The target is the regulatory protein TetR from Frankiaceae.

Target sequence: MASARYTVFVASLDTQSPAGVEVRKDARGVQTRELLLRAAERLFAEQGIARTSTRQITAEAGISRDAVHYHFGSKSGLVLAIVDSRTGELRSDLERLFAVNVPDRDVTVRDIARAMVAAAAEMAQHETGQYYHPFLIALMNDPEYRHLVSSRATPESDAVVARLTPLTPDIGTAERLFRVASAMTLIIFGTGNGTLAKWVGSQVETTRRHLSMMLTDTVANILAGGSSPEKDAGPEKDAGPGDEAGPSGRDAF

Starting binder: SFEELLKKLKEIFEEMKKGKFDVNEFKELLEKIFKASKELDKEEIKIIIKELKKMKKYVSKKADKSKAYLVAFLYVDIILINVEKLL

Co-folded model of the target and the binder:
Amino acid sequence: MASARYTVFVASLDTQSPAGVEVRKDARGVQTRELLLRAAERLFAEQGIARTSTRQITAEAGISRDAVHYHFGSKSGLVLAIVDSRTGELRSDLERLFAVNVPDRDVTVRDIARAMVAAAAEMAQHETGQYYHPFLIALMNDPEYRHLVSSRATPESDAVVARLTPLTPDIGTAERLFRVASAMTLIIFGTGNGTLAKWVGSQVETTRRHLSMMLTDTVANILAGGSSPEKDAGPEKDAGPGDEAGPSGRDAF
Amino acid sequence: SFEELLKKLKEIFEEMKKGKFDVNEFKELLEKIFKASKELDKEEIKIIIKELKKMKKYVSKKADKSKAYLVAFLYVDIILINVEKLL
């Protein structure tokens, strides 16, 4: 069962619908497809997948009622298309951030964590990208739709696993995958106006910057397993992060 | 060259102080600074580090008011750490 649905997901990443080839070449069709993706992502994020109909999505986008079925085949196809679009963007952002690391032998778990948090922060600041993590939360909690992305590798997770693997030689694949999934889950709740940031902000005064730095530290600990020092040979020499964090009482949000 | 790289870094910093800030252009410049820094000698790298620290301090002050400046802060922090590793 899962592998058949995995095959459909992979096909969506790799292929265009056979019936849709001519539509994809039409500039109006490309713009229509993108408008539907962004309207659906926002509506799913705000009210959940089950409560959002394809008719509501087309009305929100100002597009004909047939467009979702024409471009995506179904509501499930639309859900997959949103995931495909965003995981491609996140992998691209991660790869650019990884490319500025020094030779691989000097890469640390904290370097991976910094890249993951920076990529997520950029997604969260974008006008449309801000809805992706709330959409993922809705998807992961939906008993009908969660199978579309559960228990499957993504280009994003693959990029993180590849960088983490040489830094964690003493653990097996299952543990490494669990750490990566845990770190990605924490980021989904910890960036933007996520539940983690709201809960911390309700307890103490803090800043958006400080929360991002605490998130980076926690992600690094998850990936390392809580016992591995950074592989970086040179400790940070300045008083920097504590000072730059500024002990201000300013609200992060 | 080092002089051109340093000039560009100072120019974007002055543009930021005037309120002209484009996150994507900033990120691209920082990536170019890292790559060019691999060819610099250690004294030149120290000068680049000093300028990046000034930029980090400036964007840090703005990050609480702007998501774009938060992204800039996270990026310059990554670049600075990796340029420091070249020493």

The structures and outcomes described here are all computed, with no binding measurements behind them.

The first variant makes three mutations in the binder, K56->E, I78->G and N82->R, and ranks far worse than the starting baseline. No reliable pose emerges. K56 has no steady contact to lose, but on helix 4, I78 lies against target L97 and R114, and N82 hydrogen-bonds to target N101 and the V102 backbone. Removing that packing and putting a long cation in the polar site could both contribute.

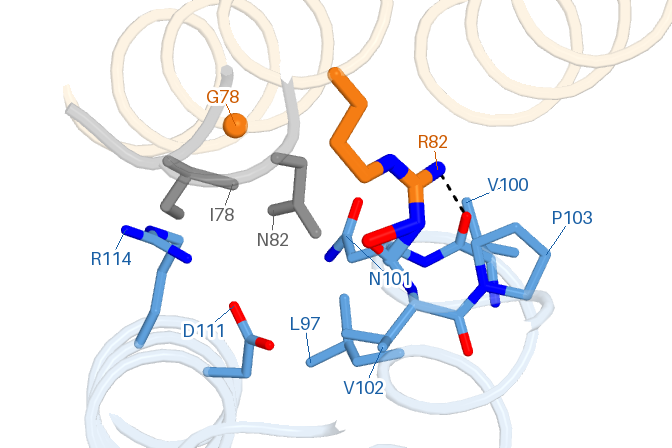
N82->R and I78->G near target L97, N101, V102 and R114, with old side chains gray, new ones orange and target residues blue. Only one of the repeated predictions is pictured each time, with dashes for its possible hydrogen bonds; the text goes by what most predictions agree on, which may be fewer bonds.

With F34->N, I78->D and I81->Y, the modelled interaction gets much weaker and the placement becomes uncertain. In the baseline, F34 on helix 2 covers target V100, N101 and V102, while I81 joins I78 against target R114. Polar residues at 34 and 78 probably suit these partly hydrophobic surfaces poorly, though no mutation is isolated.

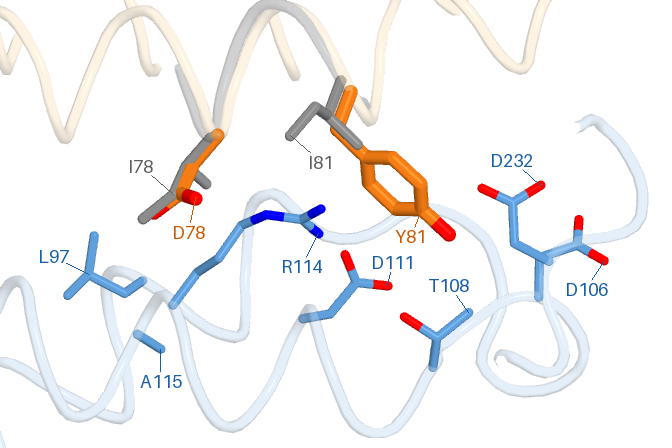
I78->D and I81->Y laid onto the baseline pose, near target L97, D111 and R114.

The helix 4 pair I81->S and N82->M ranks lower. S81 trades packing for hydrogen bonds to target D111 and R114, but M82 gives up the asparagine's hydrogen bonds and only grazes target L97. Binder F34 and I79 also lose target V100. The new contacts apparently do not repay these losses.

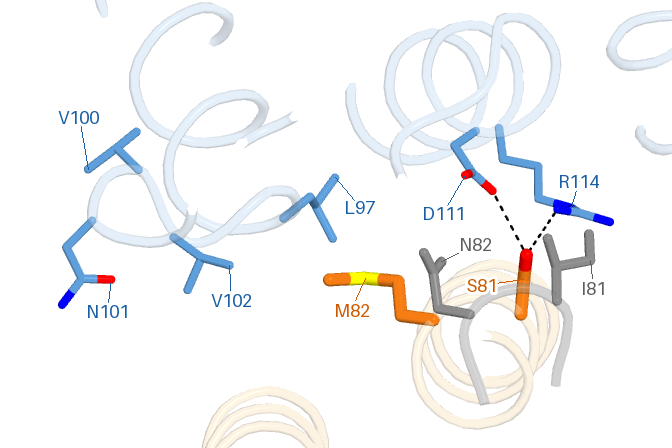
N82->M and I81->S near target N101, V102, D111 and R114.

Combining D64->R with I81->K ranks far lower, without a dependable pose. D64, on helix 3, normally touches target T207 and makes backbone-mediated hydrogen bonds with R208 and R209. Both mutations put positive charge beside target arginines, so repulsion is a plausible cause.

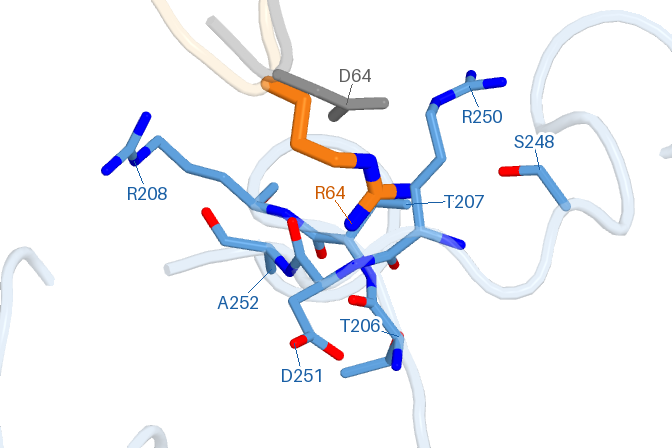
D64->R laid onto the baseline pose, near target T207 and R208.

I79->L on helix 4 leaves the ranking essentially unchanged. The leucine loses the isoleucine's contact with target V100, but the pose shifts and binder L30 reaches that valine, which may compensate. The baseline keeps I79.

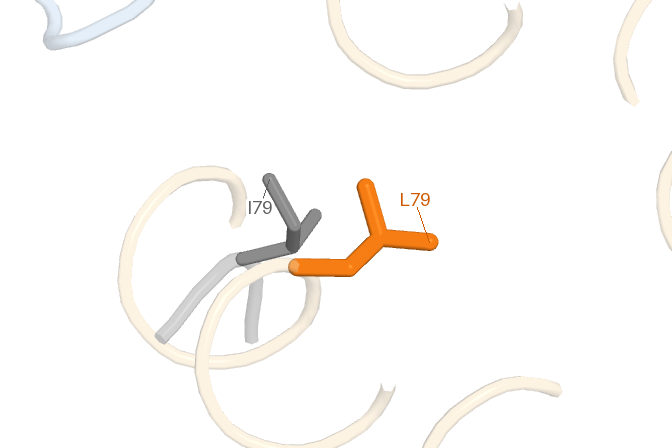
I79->L with the old binder laid onto the new pose, and no target residue near enough to draw.

The single mutation K27->Q makes the modelled interaction much weaker. K27, on helix 2, packs against target E122 and forms a salt bridge with it; with glutamine, the binder has no trustworthy placement. That ion pair seems worth more than any relief from moving positive charge away from target R96.

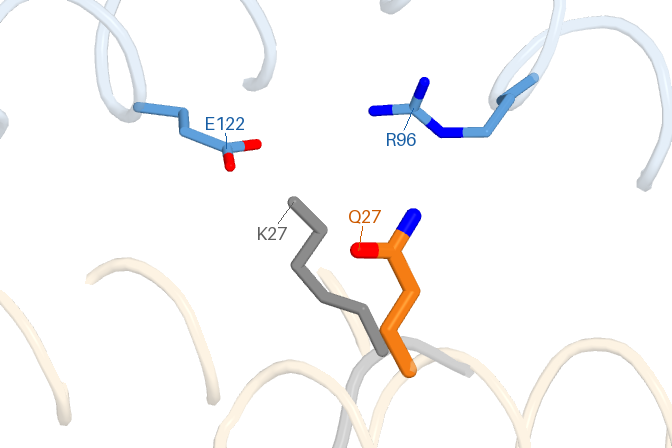
K27->Q laid onto the baseline pose, near target R96 and E122.

K27->Q together with K56->H and Y75->T ranks worse than the baseline, though less severely. Here Q27 stays against target E122, with a hydrogen bond replacing the salt bridge. Position 56 still has no steady partner, and T75 on helix 4 loses the tyrosine's packing with target L97. The contacts do not explain why this fares better than K27->Q alone, so the size of that penalty deserves caution.

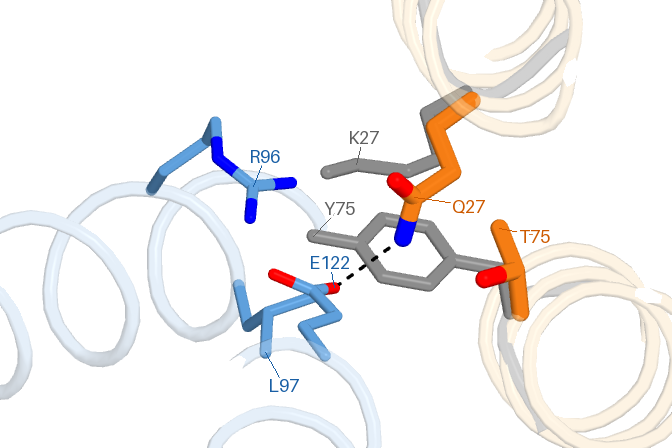
K27->Q and Y75->T near target R96, L97 and E122.

A variant carrying E31->K, L74->F and Y75->F ranks much lower and cannot be placed with confidence. The original residues rest on target V100, A118 and L97, respectively. A ring at 74 may crowd the helix against the small alanine, but the charge reversal on helix 2 and the lost hydroxyl at 75 are also candidates.

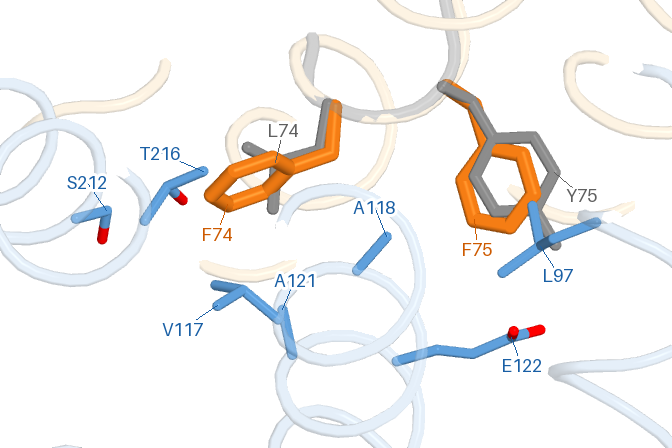
L74->F and Y75->F near target L97, A118 and A121.

For K65->P with Y75->K, the ranking is far worse, and again no pose is reliable. K65 only brushes target R208, but proline could distort the end of helix 3. Lysine at 75 puts a charge where an aromatic ring covered target L97, probably a poor match.

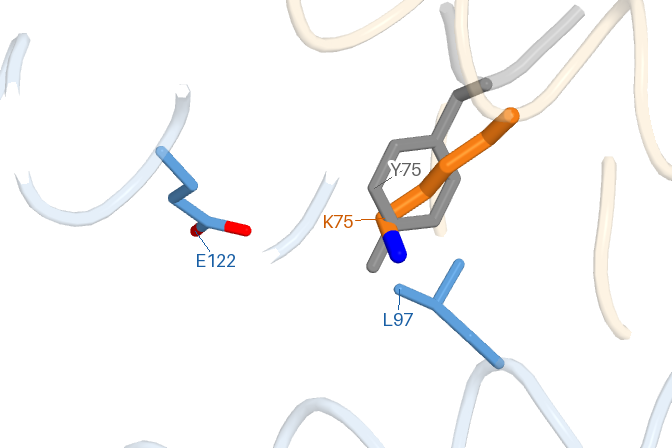
Y75->K laid onto the baseline pose, near target L97 and E122.

K53->N, I78->L and I81->A together rank about level with the baseline and are not kept. Position 53 has no steady target contact either way. L78 retains target R114 and exchanges L97 for A115, while A81 scarcely reaches R114. Binder D77 gains a salt bridge to that arginine, and Y75 a hydrogen bond to target R96, perhaps offsetting the lost packing.

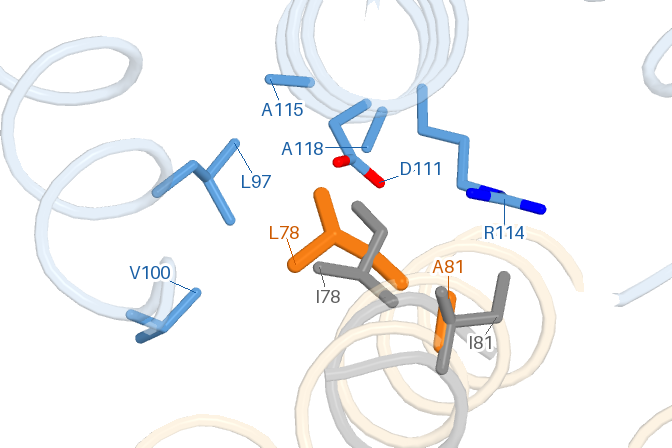
I78->L and I81->A near target L97, R114 and A115.

With K85->R, near the end of helix 4, the modelled interaction gets stronger, and this becomes the baseline. Arginine keeps the lysine's packing on target V102 and salt bridge to D111, but loses the hydrogen bond to the D106 backbone and sits close to the like-charged R114. Its broad guanidinium group may engage D111 better, although the contacts alone show no clear advantage.

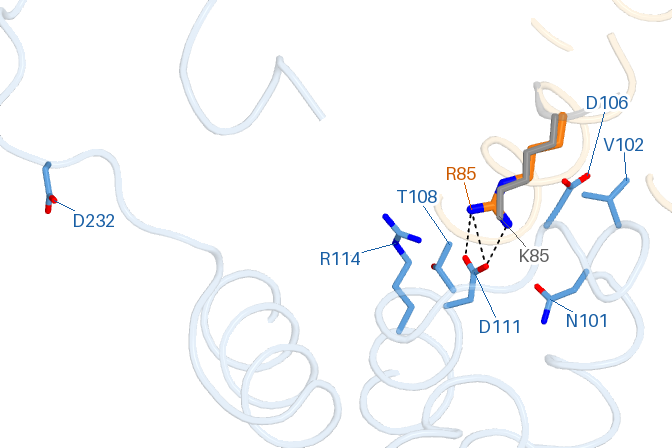
K85->R near target V102, D106, D111 and R114.

The next variant, A63->K, F73->D and L86->V, ranks far below the new baseline. Its pose is unresolved. A63 on helix 3 had made a backbone hydrogen bond to target R208, while on helix 4, F73 lay against target R209 and M213, and L86 against V102. Replacing that ring with a carboxylate, or adding lysine beside the arginines, could account for the drop.

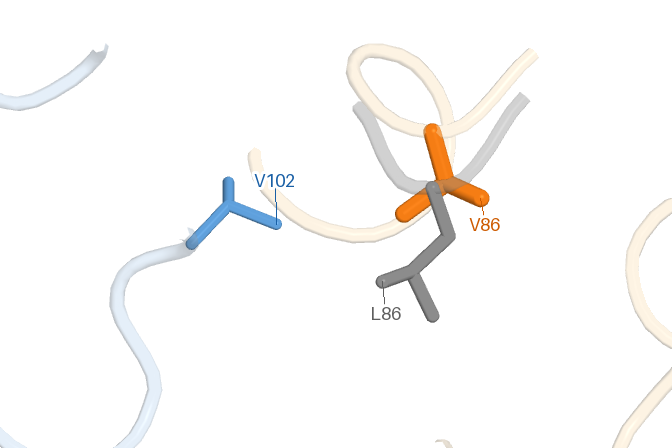
L86->V laid onto the baseline pose, beside target V102.

E28->D, S60->P and K67->R give a weaker modelled interaction. D28 on helix 2 gains a salt bridge to target R96. R67 on helix 4 keeps target Q125 and hydrogen-bonds to the A124 backbone, but approaches the positive R208. P60 loses the serine's hydrogen bond to target R209 and may disturb helix 3. The costs seem to outweigh the added polar contacts.

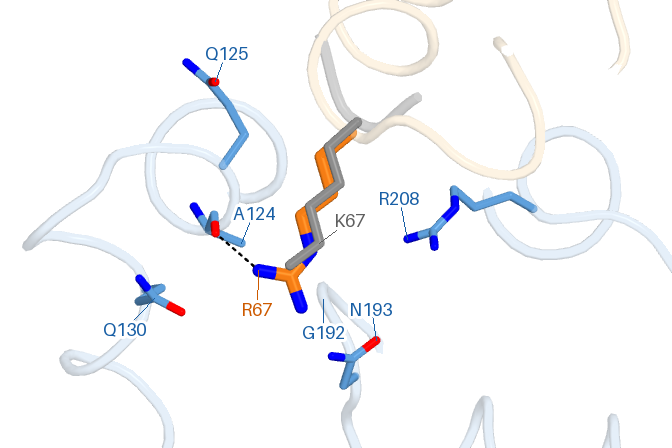
K67->R near target A124, Q125 and R208.

Introducing S66->D, K67->L and R85->K ranks far worse. In the loop before helix 4, D66 only skims target R208, as serine did, and L67 packs against target Q125 and R208. K85 keeps the salt bridge to target D111 but loses V102. Undoing the arginine probably contributes, yet these modest changes do not explain so large a fall.

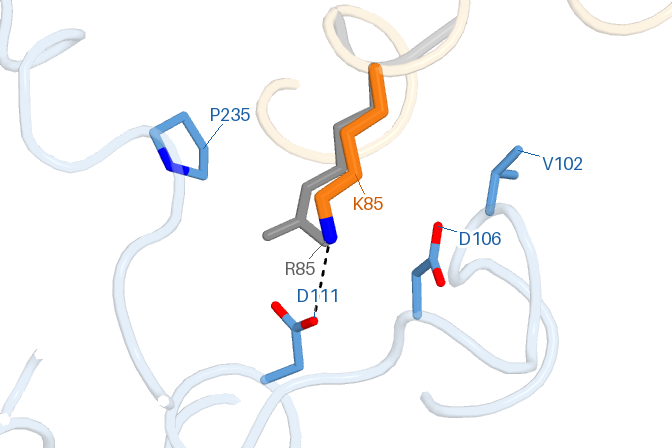
R85->K with the old binder laid onto the new pose, near target V102, D106 and D111.

I12->K with V71->A ranks higher, and both mutations join the baseline. Position 12, on helix 1, has no steady target contact before or after. A71 on helix 4 still touches target A121 and E122 but releases Q125, which binder V23 now meets. Binder L74 gains target S212, and D64 regains a hydrogen bond to the R209 backbone that was lost with K85->R. The smaller side chain may let the helix settle closer, though the two effects cannot be separated.

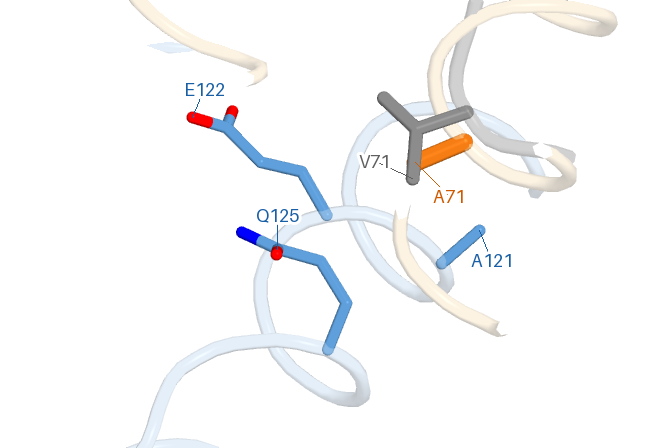
V71->A near target A121, E122 and Q125.

With V23->F, K32->I and L40->A, the modelled interaction gets stronger, and all three are carried forward. On helix 2, F23 spans target E122 and Q125, where valine reached only Q125. I32 replaces a lysine with no steady partner and packs against target F9, S12 and L13, while A40, in the following loop, lightly touches target Y6. The pose shifts, and binder F2, E4 and L5 on helix 1 meet target Y6 and V10. This added, largely hydrophobic surface probably explains the gain, although no single mutation can take the credit.

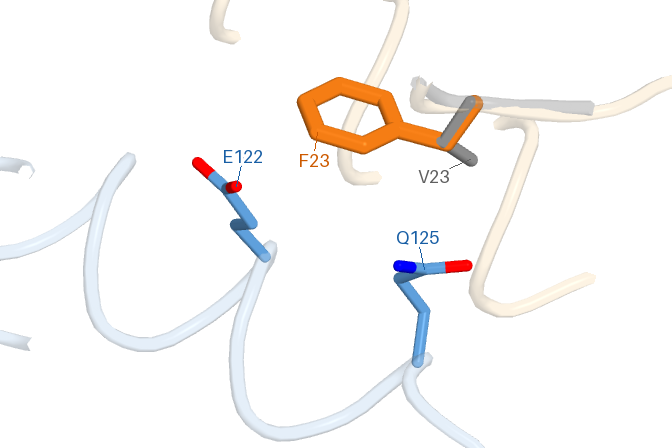
V23->F with the old binder laid onto the new pose, beside target E122 and Q125.

This design is the best of the run and ranks far better than the start, with a confidently predicted interface. It carries I12->K, V23->F, K32->I, L40->A, V71->A and K85->R.

Final binder: SFEELLKKLKEKFEEMKKGKFDFNEFKELLEIIFKASKEADKEEIKIIIKELKKMKKYVSKKADKSKAYLAAFLYVDIILINVERLL

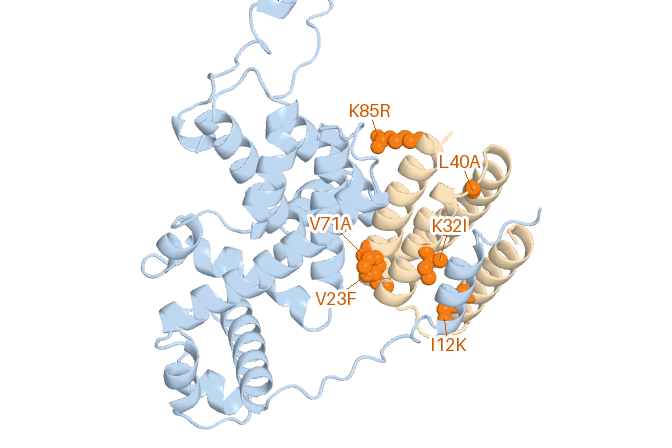
The whole final complex, with the target pale blue, the binder pale orange and side chains that differ from the start as orange spheres.

For this target, the predictions favor a hydrophobic face on binder helix 4: F73 against target R209 and M213, L74 against A118, Y75 against L97, and isoleucine or leucine at 78 against R114. Binder F34 covers target V100 alongside. Positions 79 and 81 appear more forgiving, and the best design has a small residue at 71, facing target A121.

Around this core, the predictions favor binder K27 paired with target E122 and R85 with target D111, the clearest single-residue preferences. They also favor keeping the hydrogen bonds from binder N82 to the target's V102 backbone, and from S60 and D64 to its R208 and R209 segment. The best design adds an aromatic residue at 23 and hydrophobic cover, from binder L5 and I32, for the target's N-terminal helix around F9.

On the evidence of combined mutations, the things to avoid are charged or very small residues in the hydrophobic core, extra positive charge at binder 63, 64 or 81 beside the target's arginines, and proline in helix 3.